Biochemist: The target is the flagellar protein FliT from Aeromonadaceae.

Target sequence: MTPLDELSELDTRLLAALQQPDSLEPGWLDQQLARRAALLARVIEQAQVSAEQASELVARSRRVKEAAEQTRQWFADRLARMQKGRRSVKAYQNIKRNQE

Starting nanobody, numbered sequentially along the chain: QVQLVESVGGLVQPGDSLRLSCAASGPTYAISAVAWFRQVPGKEREFVSHIFPSGKTKYADSVEGRFTISRDSAKRTVYLQMNTLAPEDTAAYYCAAKFLLDGDLGDPETYDSWGQGTLVTVSS

The two are predicted to dock like this:
């Protein structure tokens, strides 16, 4: 299996996984993106891709970047909602305590 | 983590067909390849087939044309359709999952999760 083929299989799995961000561990995503960068560097070093393959790889890399950014935004939004919920519960508890 | 459970195998006659299934649970998004291996007692585990995320497949020469690996992603299940079974196909069959596409995909030592195995017996 060539580095180009490995990268294609990794991207297929990664794009499928990023369609369901609520099931993913954030550490897993970071690890996969680091592995992807290493594979891409091997592909570039071998310099054995056609113009058509390079064009497809650029387009796919944009899709991966966009999907990963959307997933990270999903995690950030979820964290912000959890923090807002904690503040609301704390405010309610302070009001209730003052009435005691 | 990832757990794999094979279907019950069976006792069949030469020329019969049998379909095995391998159901995956846990963080299945981490699986890069699923493979089938088989083992006759006293012998080494033998590669049968694997399937990639793209749906690309590969087969051992001894089963190509007779066996088909497929996947139902919605059910998180991989199948091995075994046609034209012969006594030489008698073995314990194992499904296995690989998290990284490194090394030789026919080498059982590179696989991360294994099913418990299921016996297929082809009698005369």
């Amino acid at each position: 299996m060539t580095p180009l083929d490995e990268l294609s299989e990794l991207d297929t799995r990664l794009l499928a996984a990023l369609q369901q961000p609520d099931s993913l561990e954030p550490g897993w995503l970071d690890q996969q993106l680091a592995r992807r960068a290493a594979l891409l560097a091997r592909v570039i070093e071998q310099a054995q891709v056609s113009a058509e393959q390079a064009s497809e790889l650029v387009a796919r890399s944009r899709r991966v970047k966009e999907a990963a950014e959307q997933t990270r935004q999903w995690f950030a939004d979820r964290l912000a909602r959890m923090q807002k919920g904690r503040r609301s519960v704390k405010a309610y508890q302070n009001i209730k305590r003052n009435q005691e | 983590q990832v757990q794999l459970v094979e279907s019950v195998g069976g006792l069949v006659q030469p020329g019969d067909s049998l379909r095995l299934s391998c159901a995956a649970s846990g963080p299945t998004y981490a699986i890069s390849a699923v493979a089938w291996f088989r083992q006759v007692p006293g012998k080494e585990r033998e590669f049968v087939s694997h399937i990639f995320p793209s749906g690309k497949t590969k087969y051992a020469d001894s089963v190509e044309g007779r066996f088909t690996i497929s996947r139902d992603s919605a059910k998180r299940t991989v199948y091995l359709q075994m046609n034209t079974l012969a006594p030489e196909d008698t073995a314990a069959y194992y499904c296995a999952a690989k998290f990284l596409l490194d090394g030789d995909l026919g080498d059982p030592e590179t696989y991360d999760s294994w099913g418990q195995g299921t016996l297929v017996t082809v009698s005369s």

Structural biologist: Every structure and every effect on binding here is computed by a predictive model, not measured.

Biochemist: The first candidate swaps the nanobody's Tyr29 to Ile in CDR1 and Leu101 to Val in CDR3. Tyr29 rests against the target's Leu24 and Trp28, and Leu101 against its Met1 and Glu9. What happens?

Structural biologist: Predicted affinity decreases sharply, and no reliable complex emerges. Smaller side chains may leave gaps at both patches, but neither swap can be blamed individually. The starting design remains the template, the best design so far.

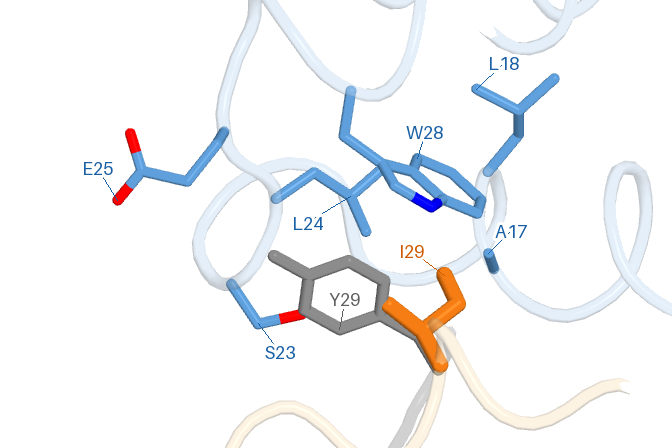
Tyr29 to Ile, overlaid on the template's pose near Leu24 and Trp28, with the old side chain gray, the new one orange and target residues blue. Dashes in these pictures mark polar contacts in a single prediction; the description keeps to bonds found in a majority of the models.

Biochemist: What about Phe99 to Leu in CDR3? Its backbone hydrogen-bonds to the target's Arg13.

Structural biologist: Predicted binding is essentially unchanged, so the template stays. Leucine keeps that bond, which needs no particular side chain.

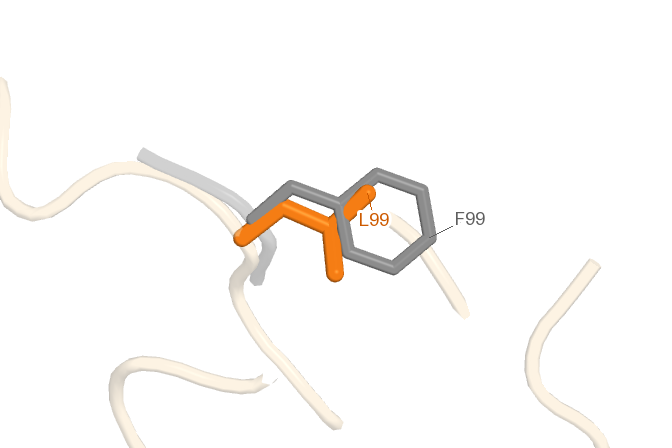
Phe99 to Leu, with no target residue near enough to show.

Biochemist: In CDR2, Phe52 lies against the target's Met1 and Glu9. How does Phe52 to Lys fare?

Structural biologist: It is predicted to bind far more weakly, with no dependable placement on FliT. Lysine could in principle pair with Glu9, but the ring's broad nonpolar face probably matters more.

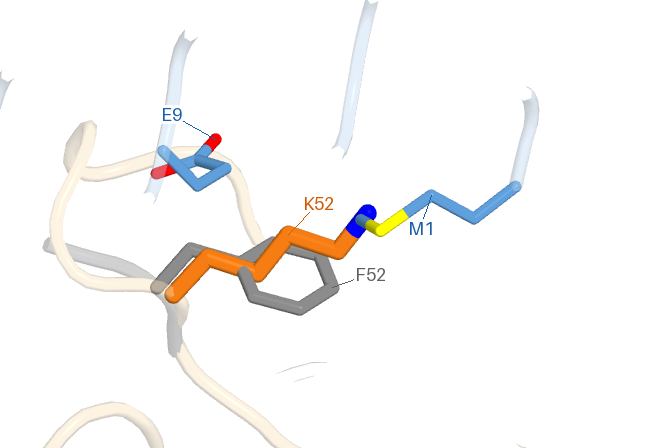
Phe52 to Lys, overlaid on the template's pose beside Met1 and Glu9.

Biochemist: Its neighbor Pro53 contacts the target's Glu9, Thr12 and Arg13. And with Pro53 to Phe?

Structural biologist: Predicted affinity increases, and this becomes the template. Phe53 lies along Thr12, Arg13 and Ala16, and the nanobody's Lys56 gains a salt bridge to Glu9, although the backbones of Ala30 and Phe99 lose their hydrogen bonds to Arg13. Covering more of the helix with a ring plausibly outweighs those losses.

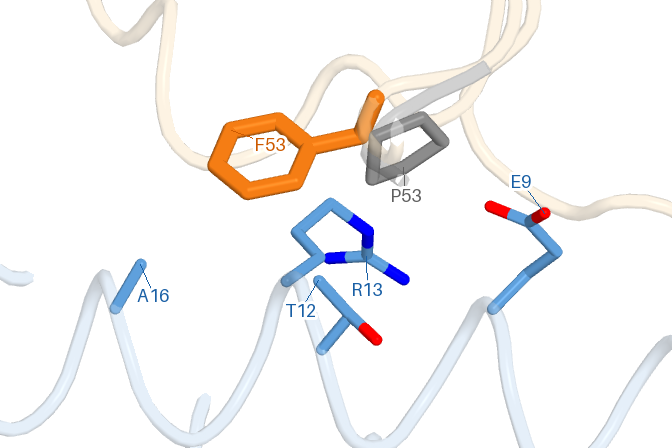
Pro53 to Phe, with the target's Glu9, Thr12, Arg13 and Ala16.

Biochemist: Asp102 in CDR3 only grazes the target's Glu6 and Arg35. What does Asp102 to Ser do?

Structural biologist: It is predicted to diminish binding greatly, and the docking becomes uncertain. Such light contacts hardly explain that. Aspartate may attract Arg35 from a distance or help shape the loop.

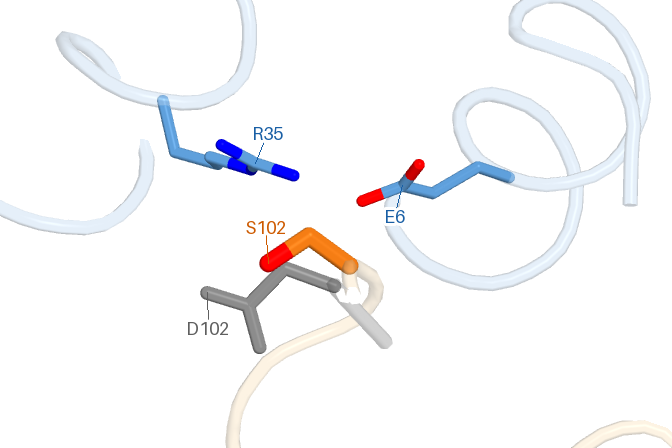
Asp102 to Ser, overlaid on the template's pose near Glu6 and Arg35.

Biochemist: Take Pro27 to Lys with Ala30 to Glu, both in CDR1. Pro27 touches the target's Glu25, while Ala30 brushes its Arg13 and Trp28.

Structural biologist: Predicted affinity holds about level, and neither swap is kept. Lys27 adds a salt bridge to Glu25, while Glu30 stays on the fringe. An exposed bridge may be worth little, or a new acid near Glu25 may cancel it.

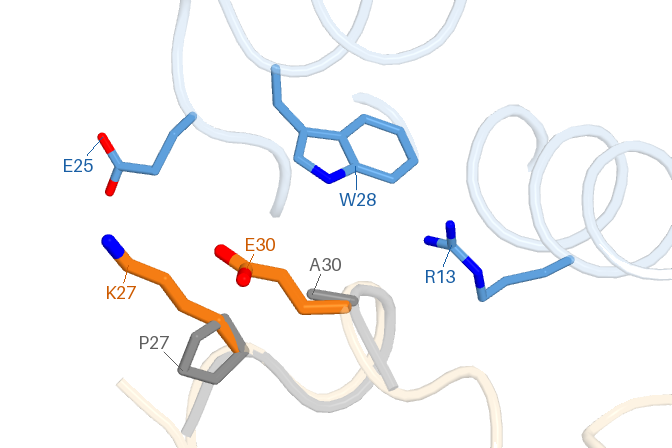
Pro27 to Lys and Ala30 to Glu, with the target's Arg13, Glu25 and Trp28.

Biochemist: Ser54 in CDR2 hydrogen-bonds to the target's Glu9. What comes of Ser54 to Thr?

Structural biologist: A steep decrease in predicted affinity, without a trustworthy pose. Threonine retains a hydroxyl, so I suspect its extra methyl crowds the site or turns that hydroxyl away from Glu9.

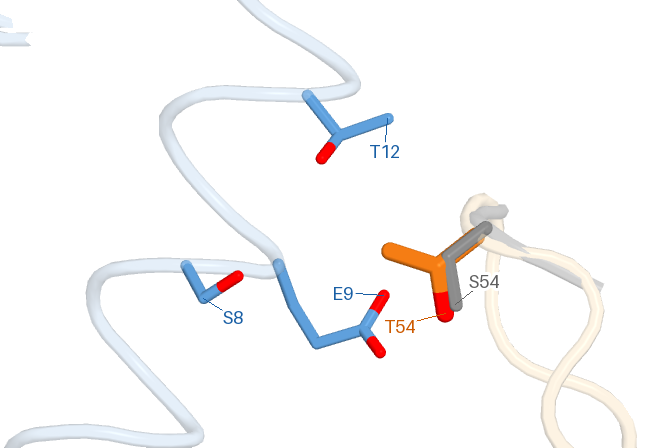
Ser54 to Thr, overlaid on the template's pose by Ser8, Glu9 and Thr12.

Biochemist: And Ser32 to Arg in CDR1, where the serine hydrogen-bonds to the target's Arg13?

Structural biologist: That candidate is predicted to bind much more weakly and finds no convincing position. A long, positive side chain probably both crowds and repels Arg13.

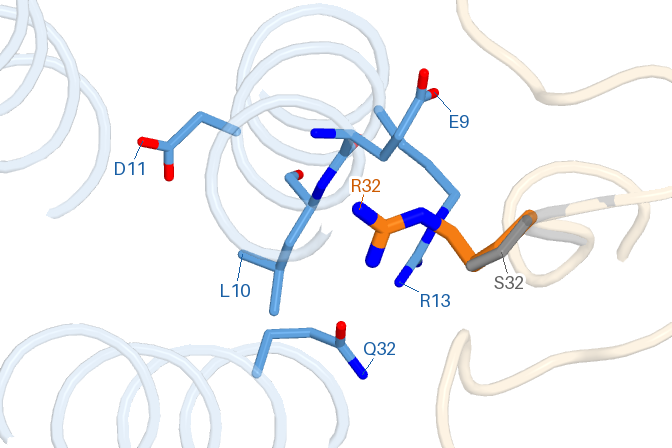
Ser32 to Arg, overlaid on the template's pose near Glu9, Arg13 and Gln32.

Biochemist: In this template, Tyr29 meets the target's Leu24 and Trp28 and hydrogen-bonds to the backbone of Glu25. How about Tyr29 to Leu?

Structural biologist: Predicted affinity decreases drastically, leaving the binding mode unresolved. Leucine is hydrophobic but lacks both the flat ring and the hydroxyl, so greasiness alone seems insufficient here.

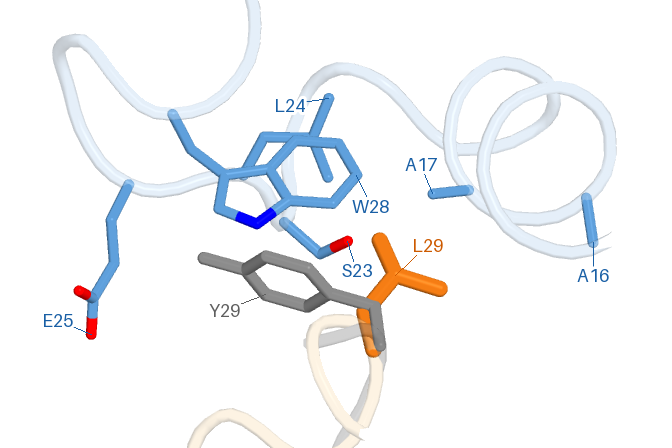
Tyr29 to Leu, overlaid on the template's pose near Leu24, Glu25 and Trp28.

Biochemist: Leu101 now sits against the target's Met1, Glu6 and Glu9. What is the effect of Leu101 to Phe?

Structural biologist: The swap is predicted to diminish binding severely, and the model cannot settle on a complex. A rigid ring may not fit the space that leucine fills.

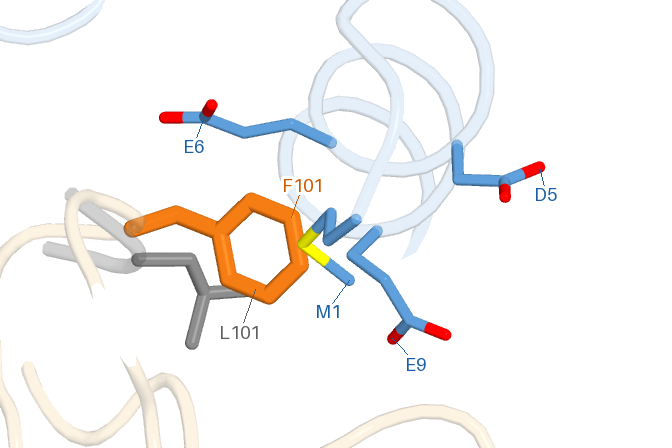
Leu101 to Phe, overlaid on the template's pose among Met1, Asp5, Glu6 and Glu9.

Biochemist: Suppose Phe99 to Leu comes with Gly106 to Asp, also in CDR3. Phe99 now just skims the target's Arg13, and Gly106 has no lasting contact.

Structural biologist: The pair is predicted to bind far more weakly, with no credible arrangement. The contacts don't account for it. Leu99 was tolerated in the starting design, which casts suspicion on Asp106, but the template has changed since.

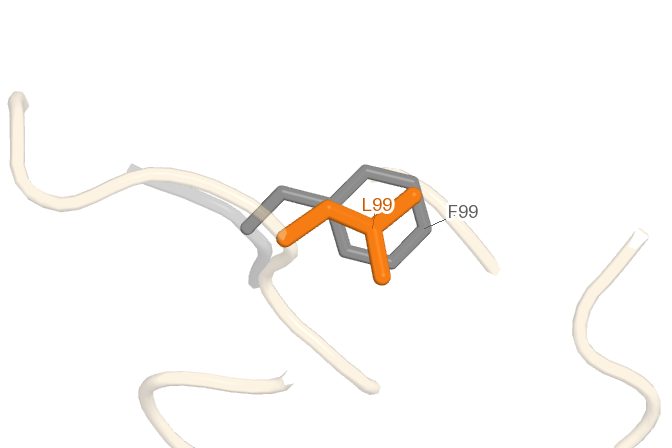
Phe99 to Leu, overlaid on the template's pose, with no target residue within drawing range.

Biochemist: What about Ala30 to Lys? The alanine makes only glancing contact with the target's Arg13 and Trp28.

Structural biologist: This is predicted to boost binding, so Lys30 joins Phe53 in the template. It forms a salt bridge with Glu25 and leans on Trp28. Lysine likely suits the spot because its hydrocarbon stem covers the ring while its tip reaches the acid. Glu30 made neither contact.

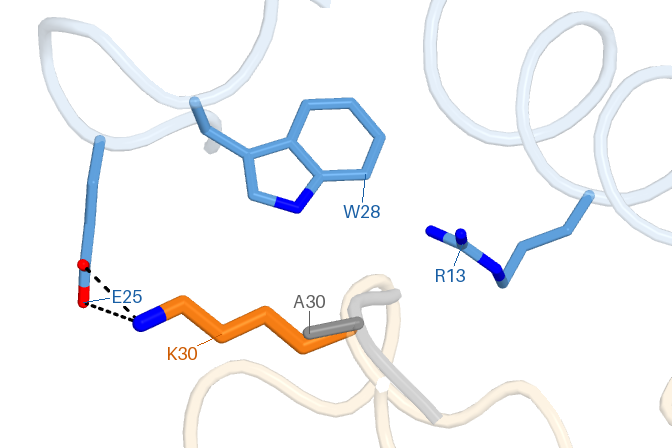
Ala30 to Lys, with the target's Arg13, Glu25 and Trp28.

Biochemist: Beside it, Tyr29 still contacts the target's Leu24, Trp28 and Glu25 backbone. How does Tyr29 to Asn turn out?

Structural biologist: Predicted affinity decreases heavily, and the pose is no longer reliable. Asparagine can hydrogen-bond, but is probably too short and polar to cover this patch.

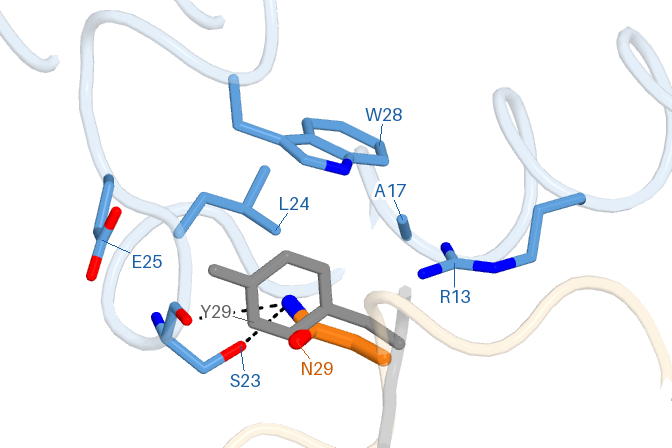
Tyr29 to Asn, near the target's Leu24, Glu25 and Trp28.

Biochemist: Another candidate combines Ser32 to Gly with Leu100 to Glu in CDR3. Ser32 has its hydrogen bond to the target's Arg13, and Leu100 lightly touches its Gln32 and Arg35.

Structural biologist: It is predicted to bind more tightly, and both swaps enter the template. Glu100 forms salt bridges with Arg13 and Arg35 and a hydrogen bond with Gln32, while Gly32 gives up the serine's bond. Elsewhere, Tyr29 reaches Ala17, the Lys30 backbone bonds to Arg13, and Leu101 loses touch with Glu6. An acid between two arginines is an attractive explanation, and glycine may make room, but their contributions can't be separated.

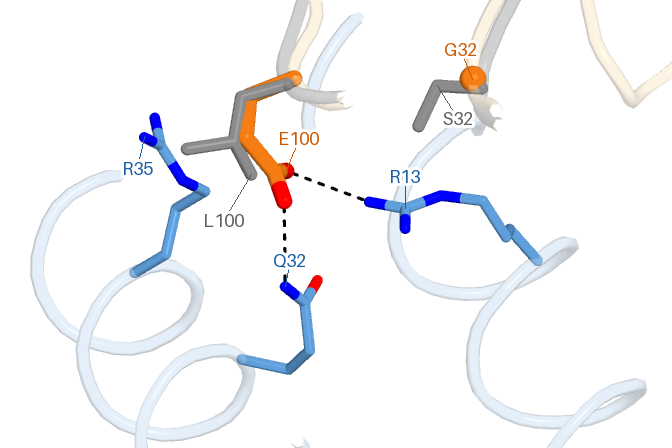
Ser32 to Gly and Leu100 to Glu, with the target's Arg13, Gln32 and Arg35.

Biochemist: Ser54 now bonds to the target's Glu9 through both backbone and side chain. What follows from Ser54 to Asp?

Structural biologist: Predicted binding is much weaker, with no well-defined complex. Aspartate replaces a hydrogen-bond donor with a charge that should repel Glu9. Together with the threonine result, this suggests the site needs a small, unbranched donor.

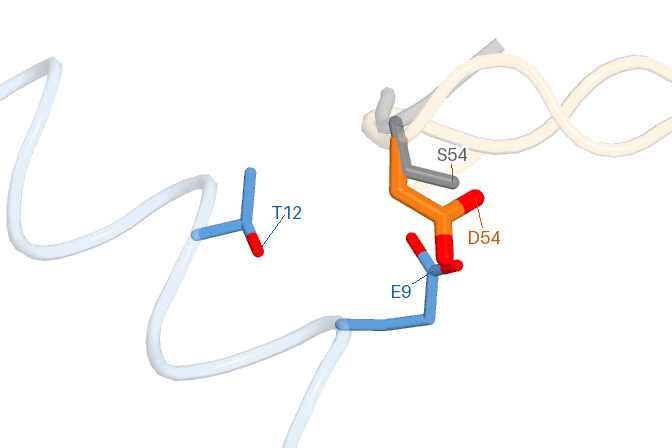
Ser54 to Asp, overlaid on the template's pose next to Glu9 and Thr12.

Biochemist: And Gly106 to Glu, where the glycine has no consistent contact with FliT?

Structural biologist: Predicted affinity hardly moves, so the template stands. Glu106 finds no steady partner either. An acid is evidently tolerated here in this template, so charge alone is an unlikely explanation for the earlier Leu99 and Asp106 result.

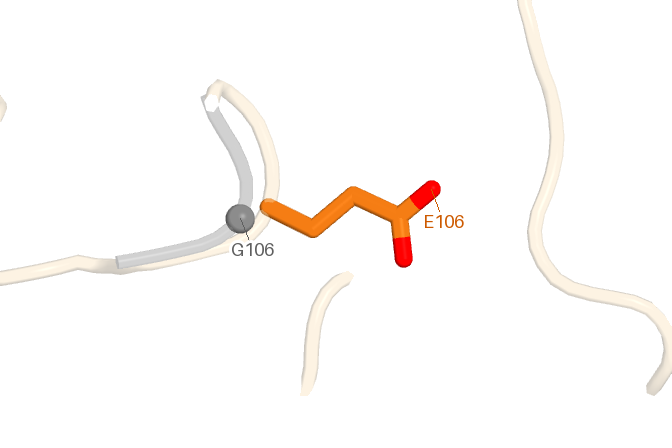
Gly106 to Glu, with no target residue close enough to appear.

Biochemist: What about Tyr29 to Asn together with Ile31 to Val in CDR1? Tyr29 covers the target's Ala17, Leu24 and Trp28 and bonds to the Glu25 backbone, while Ile31 scarcely reaches Arg13.

Structural biologist: They are predicted to diminish binding substantially. Asn29 merely brushes Arg13, Ala17, Leu24 and Trp28 and loses the hydrogen bond, while Val31 stays peripheral. Losing tyrosine is the likely cause, since that swap alone was costly before.

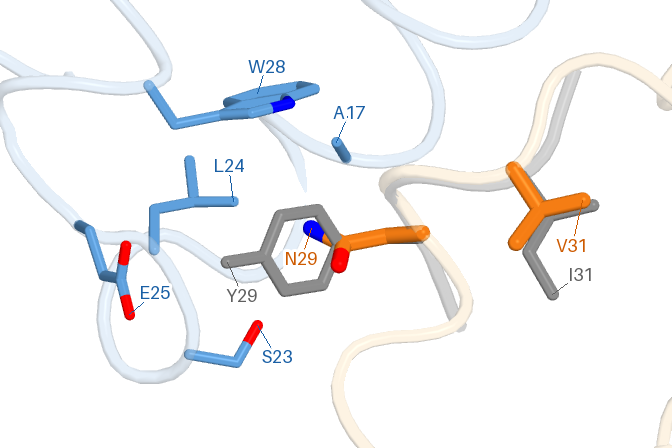
Tyr29 to Asn and Ile31 to Val, with the target's Ala17, Leu24, Glu25 and Trp28.

Biochemist: Which design is best overall?

Structural biologist: The one carrying Ala30 to Lys, Ser32 to Gly, Pro53 to Phe and Leu100 to Glu. It is predicted to bind far more tightly than the start, with a confidently modelled interface.

Its sequence is: QVQLVESVGGLVQPGDSLRLSCAASGPTYKIGAVAWFRQVPGKEREFVSHIFFSGKTKYADSVEGRFTISRDSAKRTVYLQMNTLAPEDTAAYYCAAKFELDGDLGDPETYDSWGQGTLVTVSS

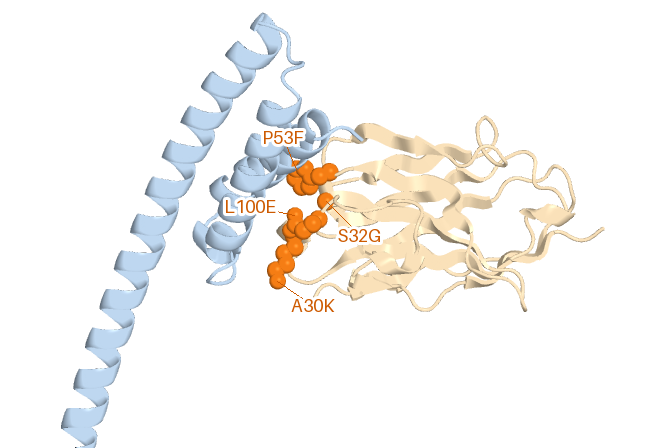
The final complex, with FliT pale blue, the nanobody pale orange and the side chains that differ from the start as orange spheres.

Biochemist: So what does this target want from a binder?

Structural biologist: In CDR1, the predictions favor tyrosine at 29, covering FliT's Ala17, Leu24 and Trp28 and bonding to the Glu25 backbone, with lysine at 30 spanning Trp28 and Glu25. In CDR2, they favor phenylalanine at 52 against Met1 and Glu9, another at 53 along Thr12, Arg13 and Ala16, and serine at 54 bonding to Glu9. In CDR3, they favor leucine at 101, flanked by acids: Glu100, introduced alongside Gly32, pairs with the target's Arg13 and Arg35, and Asp102 also pairs with Arg35 in the final model.

They argue against trading away the rings at 29 and 52, a branched or acidic residue at 54, a bulky positive one at 32, a ring at 101, and removing the acid at 102.